Changing an antibody against a Sphingopyxis SH3b domain-containing protein

The antibody covers a patch of strands and neighbouring loops on an SH3b domain-containing protein from Sphingopyxis, where prolines and other nonpolar side chains lie around two polar asparagines. Every structure and effect on binding described here is a computed prediction, not a measurement.

Target: MLSMTTALALAMQTAAVPAPPACPAGLAAGSARIWVYSAPSAGARKTAKLRPGSPLFICNANAGWLYVLYRDRRHSCPGTAAGLDLRYTSTCASGWLPRHRVAIVSR

Starting antibody variable domains: VH: QVQLQQSGPDVVRPGVSVKISCKGSGYPFNFYSIHWVKQSHAKSLEWIGVIIPINDYIKYNQKFKGKAAITVDKSSSTAYLELARLTSEDSAIYYCASNRVLDGLGYWGQGTSVTVSS VL: DIVLTQSPATLSVTPGDSVSLSCRASQTISDSLHWYQQKSHESPRLLIKYASTLVSGIPSRFSGSGSGTDFTLSINSVETEDFGMYFCQQDKSTPLTFGAGTKLELK

This is the structural model for those sequences.
């Protein structure tokens, strides 16, 4: 038998965060392949290499570096030119790129 | 709708620590950057640092290393600023502010006044 | 650290005047410059992002221009609610830095 206190506590758990903002879309820029880094530093470990024109989703930044999410063989990363829905970020590969190596497609 | 709610003002003696909270609501808190900014009575604004909850990235202004510690509790959507070994120079209003990537600081807490009195 | 120099320090005007506030960076920051208003006893409020993009909900009498090192915030026909402090801020590189501000006050 539920008490009034238990019923009130259950009612207080109802708030939800509305979705969905998106990570803006971008493309790997330049004429050469681009290293992806484990941290926003040129001395960081290189974790992947992307072709020019590869789609990227820009989910954060640290000054001159962008935190990007992207597709690869193991990651579906279902973004579009409108961006990547935040609900799907765990389906993506991720890492850091210098800002000047990213062309921004949507803001 | 978007709100950053900070803890109330503190009046403390020199040498102690304080911990300021900043609770976000109305948006996907863990996917935004949380910045801390100091405003002294001289009206100048100083950036203390940033935490990015989604990848646990933290960066400090070198001026505040050893003074400030920034942490986050993702499950409660709350960021914290701890200030150690307070002196009168630490008396200021401290703000949390939040943004998405490729934006300015669009969301600000109400500020937390810290007063260090002898 | 990138130093932002705001001028003038104080600007005394009558409502209806049009004004320009200057922000100069010690090195190029491209368009990574944002403008904030702070009224007495309030938090800063973002007005302009990336030098010239008006933030949603900000009155159209506000505008921004410039790139590189020289930036301007313009207010066309100042209203009484516009009095307060104005800060520029850069996020080209860490540490993020603010100008010392321009005070807009009634003549």
């Amino acid at each position: 038998m539920l008490s009034m206190t238990t019923a009130l506590a259950l009612a207080m758990q109802t708030a939800a965060v509305p979705a969905p903002p998106a990570c803006p879309a971008g493309l790997a820029a330049g004429s050469a392949r681009i290293w992806v880094y484990s941290a926003p530093s040129a001395g960081a470990r290189k974790t992947a290499k992307l072709r020019p024109g590869s789609p990227l989703f820009i989910c954060n930044a640290n000054a001159g570096w962008l935190y990007v999410l992207y597709r690869d063989r193991r990651h579906s990363c279902p973004g579009t030119a409108a961006g990547l829905d935040l609900r799907y970020t765990s389906t993506c590969a991720s890492g850091w790129l210098p800002r000047h190596r990213v062309a921004i497609v949507s803001r | 709708q978007v709100q950053l709610q900070q803890s109330g003002p503190d009046v403390v003696r020199p040498g102690v620590s304080v911990k300021i909270s900043c609770k976000g609501s109305g948006y996907p808190f863990n996917f935004y950057s949380i910045h801390w900014v100091k405003q002294s009575h001289a009206k100048s604004l100083e950036w203390i640092g940033v935490i990015i909850p989604i990848n646990d990235y933290i960066k400090y202004n070198q001026k505040f290393k050893g003074k400030a510690a920034i942490t986050v509790d993702k499950s409660s959507s709350t960021a914290y600023l701890e200030l150690a070994r307070l002196t009168s120079e630490d008396s200021a209003i401290y703000y949390c502010a939040s943004n998405r990537v490729l934006d300015g600081l669009g969301y600000w807490g109400q500020g937390t006044s810290v007063t260090v009195s002898s | 650290d990138i130093v932002l120099t705001q001028s003038p320090a104080t600007l005394s005007v009558t409502p209806g005047d049009s004004v320009s506030l200057s922000c100069r960076a010690s090195q190029t920051i491209s368009d990574s410059l944002h403008w904030y208003q702070q009224k007495s006893h309030e938090s800063p409020r973002l007005l302009i992002k990336y030098a010239s993009t008006l933030v949603s909900g900000i009155p159209s009498r506000f505008s921004g221009s410039g790139s590189g090192t020289d930036f301007t915030l313009s207010i066309n026909s100042v209203e009484t609610e516009d009095f307060g402090m104005y800060f520029c801020q850069q996020d080209k590189s860490t540490p993020l830095t603010f100008g010392a501000g321009t005070k807009l006050e009634l003549k």

H: and L: mark the antibody's heavy and light chains, and residues without a prefix belong to the target. Numbering is sequential along each chain. The parent sequence is the best design so far.

1. Q: Changing H:Val101 to Pro in CDR-H3 makes a better binder. Agree or disagree? A: Agree, predicted binding is far better, and the change is kept. Proline retains valine's contacts with Ile58, Cys59 and Asn60 but gives up Pro24 and Ala61. H:Leu102 gains Ile58 and Leu66, while H:Arg100 loses its hydrogen bond to the Ala22 backbone. The ring may stiffen the loop in a shape that suits these strands.

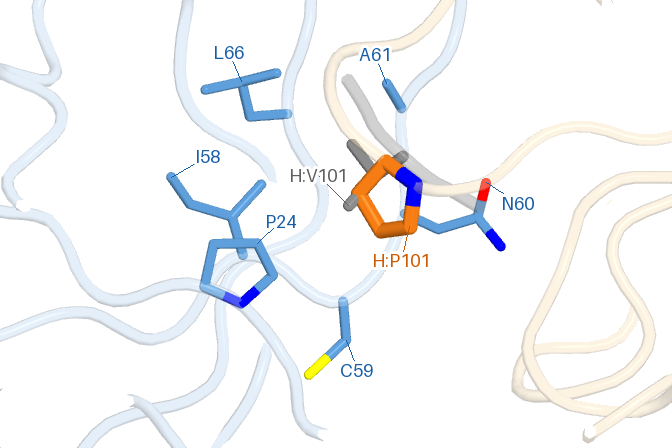
H:Val101 to Pro, with the old side chain gray, the new one orange, and target residues including Ile58, Cys59 and Asn60 blue. Throughout, dashed lines are the polar contacts of just the one model drawn; some don't hold up in repeat predictions, and the text doesn't count them.

2. Q: What does H:Pro28 to Thr in CDR-H1 do to binding? A: It reduces predicted binding. Proline rests against Pro21 and Leu86, whereas threonine reaches only Pro21. This nonpolar patch probably suits a ring better than a hydroxyl.

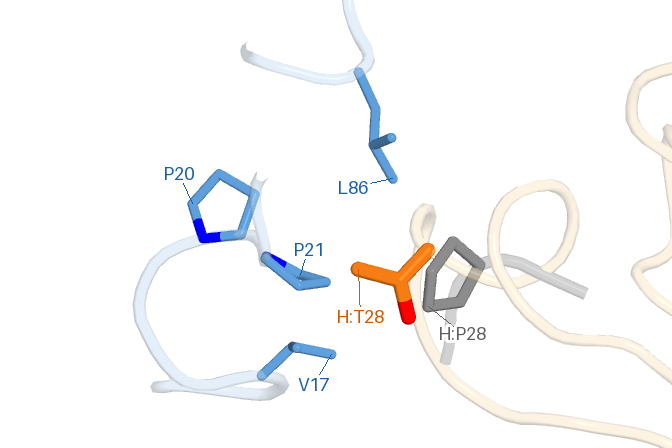
H:Pro28 to Thr near Pro21 and Leu86.

3. Q: Is the H:Tyr57 to Leu variant a poorer binder than the parent sequence? A: Yes, it is predicted to be poorer. In CDR-H2, leucine still meets Pro40, Asn62 and Trp96 but cannot make tyrosine's hydrogen bond to Asn62. Losing either that bond or the flat ring could be responsible.

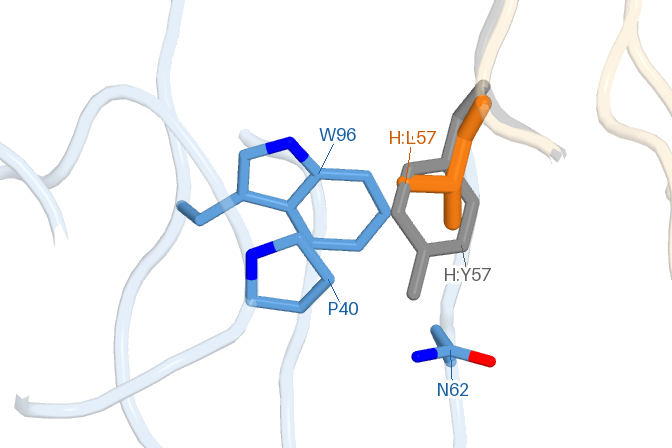
H:Tyr57 to Leu beside Pro40, Asn62 and Trp96.

4. Q: H:Tyr32 to Asn in CDR-H1 improves on the parent sequence. Agree or disagree? A: Disagree; modelled binding is worse. Both side chains only graze Asn60, so the contacts do not explain the loss.

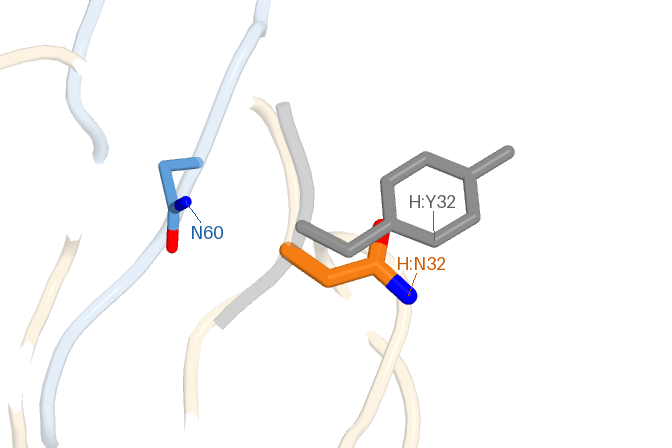
H:Tyr32 to Asn near Asn60.

5. Q: What follows from combining H:Pro28 to Val with H:Asn55 to Thr? A: Greatly reduced predicted binding. Valine keeps Pro21 but loses Leu86. In CDR-H2, threonine keeps Tyr67 and adds Trp96, while H:Tyr57 loses its contact with Trp96. These branched side chains may fit awkwardly, but their effects cannot be separated.

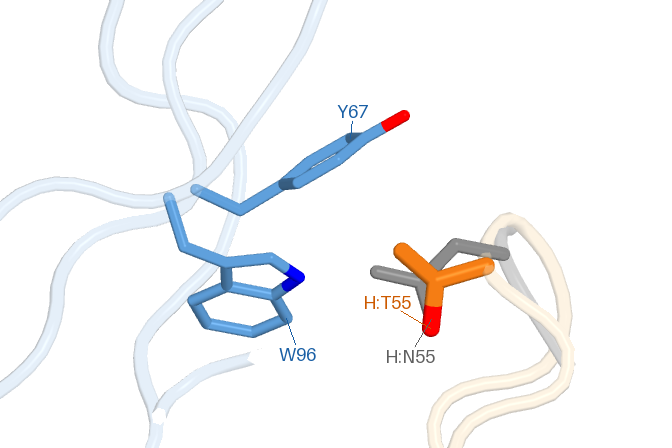
H:Asn55 to Thr beside Tyr67 and Trp96.

6. Q: Does H:Ile52 to Thr with H:Asn55 to Asp give a poorer binder? A: Yes, far poorer by prediction. In the parent sequence, H:Ile52 lies against Asn60 and Trp96, and H:Asn55 against Tyr67. The variant cannot be placed reliably, so its contacts are unknown. Added polarity and charge may be unwelcome beside those aromatic rings.

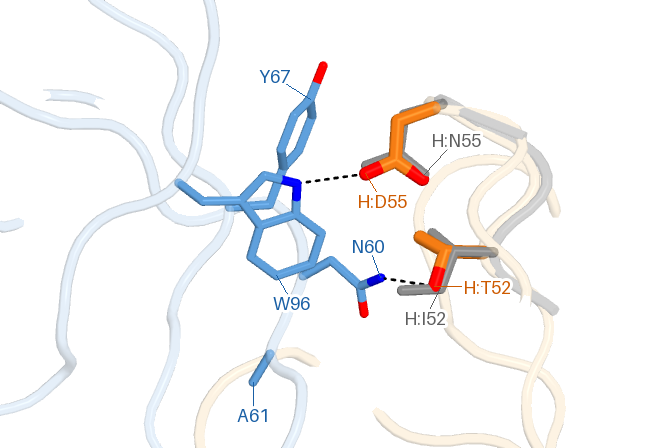
H:Ile52 to Thr and H:Asn55 to Asp, with Asn60, Tyr67 and Trp96.

7. Q: H:Arg100 to Trp in CDR-H3 makes a better binder. Agree or disagree? A: Agree, computed binding improves, and this variant becomes the parent sequence. Neither residue touches the target consistently in this comparison, so contacts leave the gain unexplained.

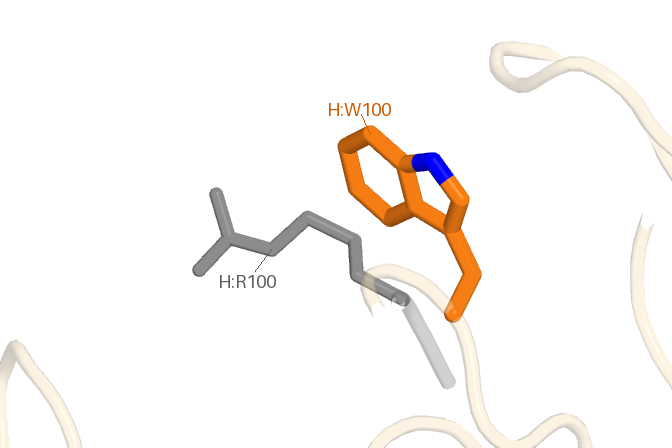
H:Arg100 to Trp, with no target residue close enough to draw.

8. Q: With H:Trp100 in place, how does H:Pro28 to Thr affect binding? A: Predicted binding falls sharply. This time threonine keeps both Pro21 and Leu86, so a missing contact cannot account for every loss at this position. Proline's constraint on the backbone may be what matters.

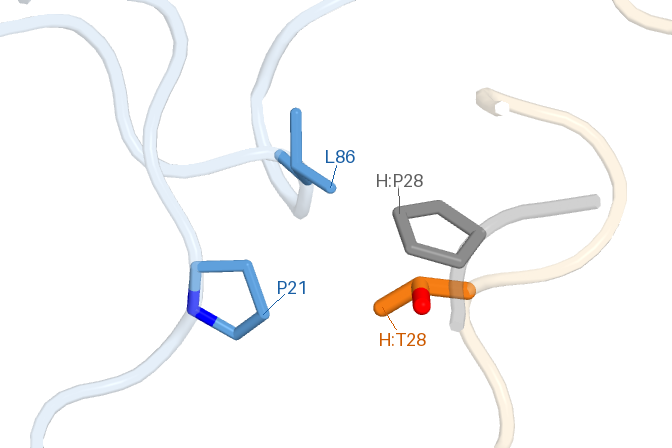
H:Pro28 to Thr beside Pro21 and Leu86.

9. Q: Is a variant with L:Lys92 to Tyr and L:Thr94 to Phe, both in CDR-L3, a poorer binder? A: No, it is predicted to bind better, and both changes carry forward. L:Tyr92, like the lysine, only brushes Ala63 and Gly64. Where threonine hardly reaches Ala63, phenylalanine covers Pro40, Asn62 and Ala63. H:Ser33 and H:His35 gain hydrogen bonds to Asn62, and L:Asp91 gains one to the Ala63 backbone, while the H:Phe31 backbone loses one to Asn60. Phenylalanine plausibly fills a gap, though neither change is tested alone.

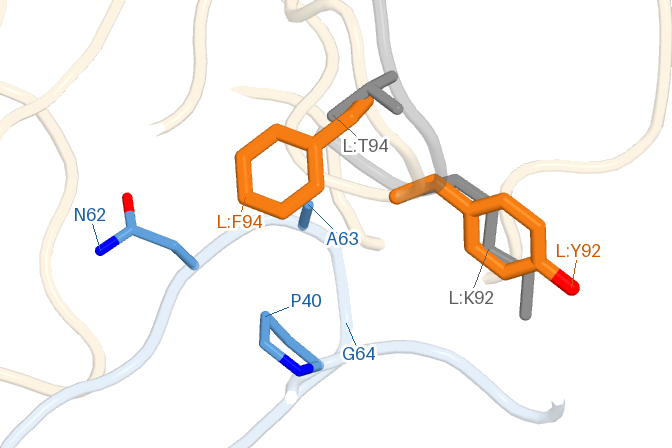
L:Lys92 to Tyr and L:Thr94 to Phe, with Pro40, Asn62, Ala63 and Gly64.

10. Q: H:Trp100 to Ser with H:Pro101 to Val beats the parent sequence. Agree or disagree? A: Disagree; it is expected to bind worse. In the current parent sequence, tryptophan lies across Pro21, Ala22, Cys23, Pro24 and Leu86, while little serine finds no lasting contact. Valine trades Asn60 for Pro24. H:Phe31 gains contacts, but H:Pro28, H:Ile52 and L:Phe94 lose some. Both the missing broad ring and a looser loop could contribute.

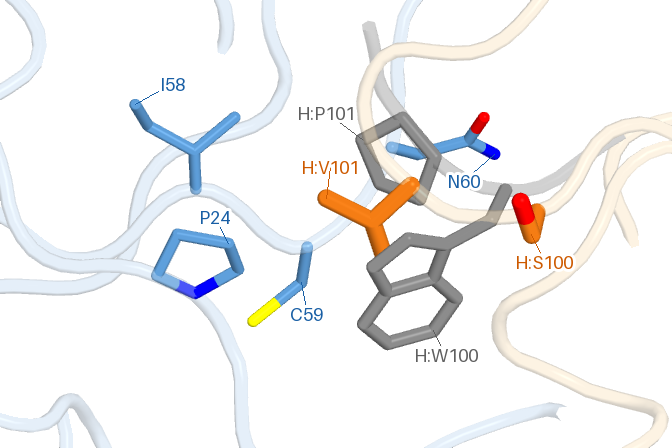
H:Trp100 to Ser and H:Pro101 to Val near Pro24, Ile58, Cys59 and Asn60, with the old binder laid onto the new pose.

11. Q: What is the consequence of L:Phe94 to Arg? A: Much weaker predicted binding. Arginine still touches Ala63, but replaces ring packing with hydrogen bonds to Asn62 and the Pro40 backbone. Although the H:Phe31 backbone regains Asn60, H:Ser33 loses its bonds to Asn60 and Asn62, and H:His35 its bond to Asn62. The long, charged side chain seems to disrupt a more valuable network than it builds.

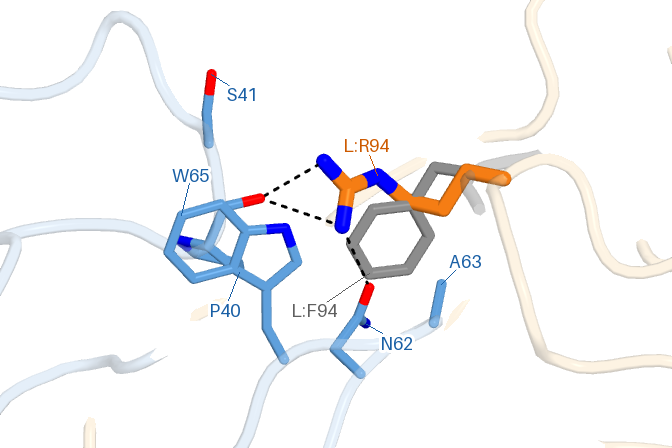
L:Phe94 to Arg beside Pro40, Asn62 and Ala63.

12. Q: Does H:Asn55 to Met with L:Ser93 to Gln make a poorer binder? A: Yes, modelled binding is far poorer. Methionine adds Trp96 to the Tyr67 contact, while glutamine, like serine, only skims Ala63. The antibody shifts, gaining some contacts but losing H:Pro28 against Pro21 and the H:Ser33 bonds to Asn60 and Asn62. Extra bulk at either position may displace it.

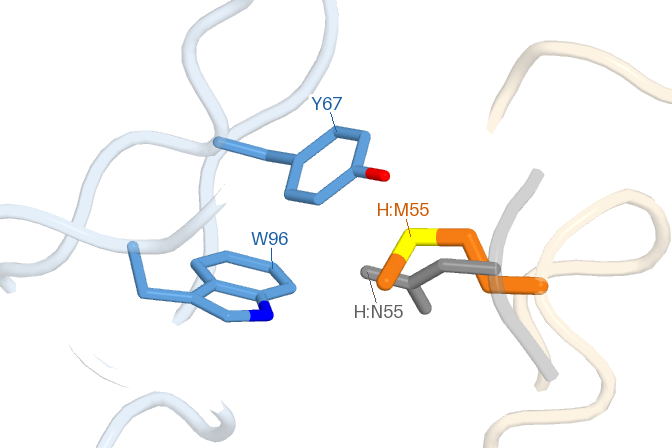
H:Asn55 to Met beside Tyr67 and Trp96.

13. Q: H:Trp100 to Arg with L:Asp31 to Asn improves binding. Agree or disagree? A: Disagree; predicted binding is worse. Arginine gives up tryptophan's hold on the Pro21–Pro24 stretch and Leu86. In CDR-L1, neutral asparagine loses aspartate's salt bridge to Arg99. Some contacts with Ile58 and Ala63 also go. Since variant 7 already favors tryptophan over arginine, the salt bridge's own worth remains uncertain.

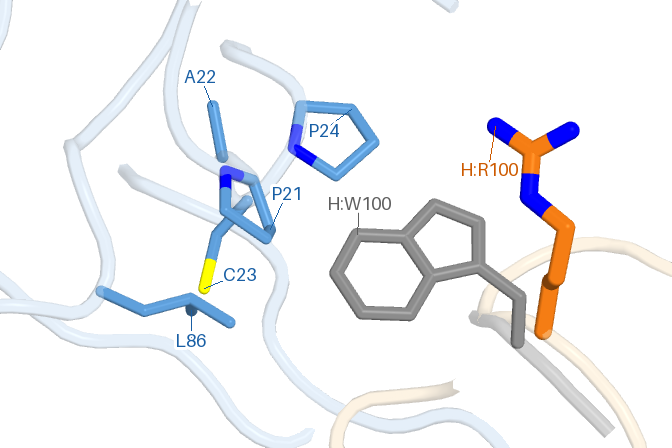
H:Trp100 to Arg near Pro21, Ala22, Cys23, Pro24 and Leu86.

14. Q: How does H:Tyr57 to Phe affect binding? A: Predicted binding is about unaltered, and tyrosine stays. Both rings rest on Pro40, and in this parent sequence tyrosine no longer bonds to Asn62. Together with the leucine variant, this suggests that the ring matters more than the hydroxyl.

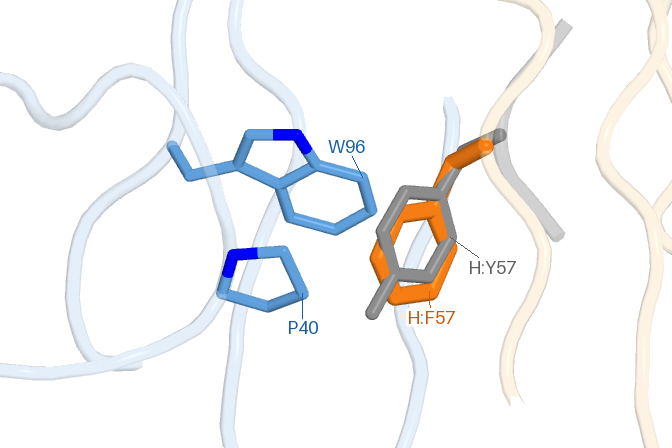
H:Tyr57 to Phe beside Pro40 and Trp96.

15. Q: Is the H:Phe31 to Tyr variant in CDR-H1 a poorer binder? A: Yes, it is computed to be poorer. Phenylalanine meets Leu86 and Thr89, but tyrosine keeps only Leu86. The added hydroxyl may be hard to accommodate there.

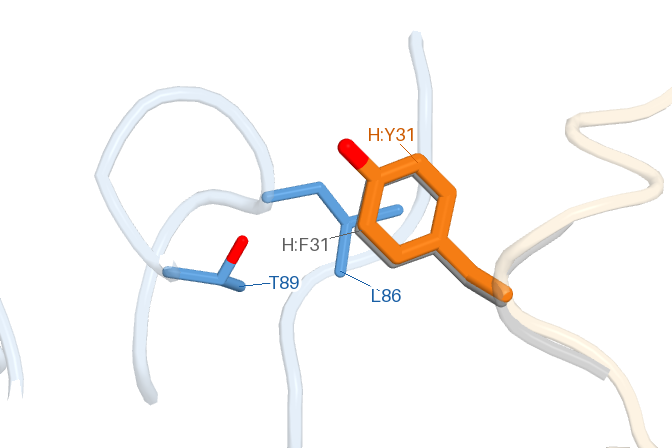
H:Phe31 to Tyr beside Leu86 and Thr89.

The best design combines H:Arg100 to Trp, H:Val101 to Pro, L:Lys92 to Tyr and L:Thr94 to Phe. It is predicted to bind far better than the starting antibody, with a confidently modelled interface.

Final sequence: VH: QVQLQQSGPDVVRPGVSVKISCKGSGYPFNFYSIHWVKQSHAKSLEWIGVIIPINDYIKYNQKFKGKAAITVDKSSSTAYLELARLTSEDSAIYYCASNWPLDGLGYWGQGTSVTVSS VL: DIVLTQSPATLSVTPGDSVSLSCRASQTISDSLHWYQQKSHESPRLLIKYASTLVSGIPSRFSGSGSGTDFTLSINSVETEDFGMYFCQQDYSFPLTFGAGTKLELK

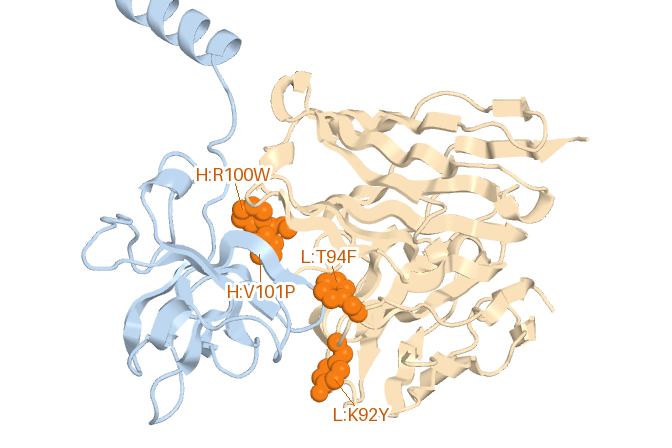
The final complex, with the target pale blue, the antibody pale orange and the changed side chains as orange spheres.

The predictions favor rings against this target's nonpolar patches: proline at H:101 on Ile58 and Cys59, proline at H:28 and tryptophan at H:100 around Pro21 and Leu86, and phenylalanine at H:31 on Leu86 and Thr89. Beside Pro40, they favor phenylalanine at L:94 and either tyrosine or phenylalanine at H:57. The modelled polar anchors are H:Ser33 and H:His35 at the target's asparagines, L:Asp91 at the Ala63 backbone, and L:Asp31 at Arg99.

They also favor keeping H:Tyr32 and, on the evidence of paired changes only, H:Ile52 and H:Asn55. They argue against replacing the two prolines, adding a hydroxyl at H:31, or placing leucine at H:57 or arginine at L:94. New contacts appear to be a poor trade when they cost the hydrogen bonds from H:Ser33 to Asn60 and Asn62.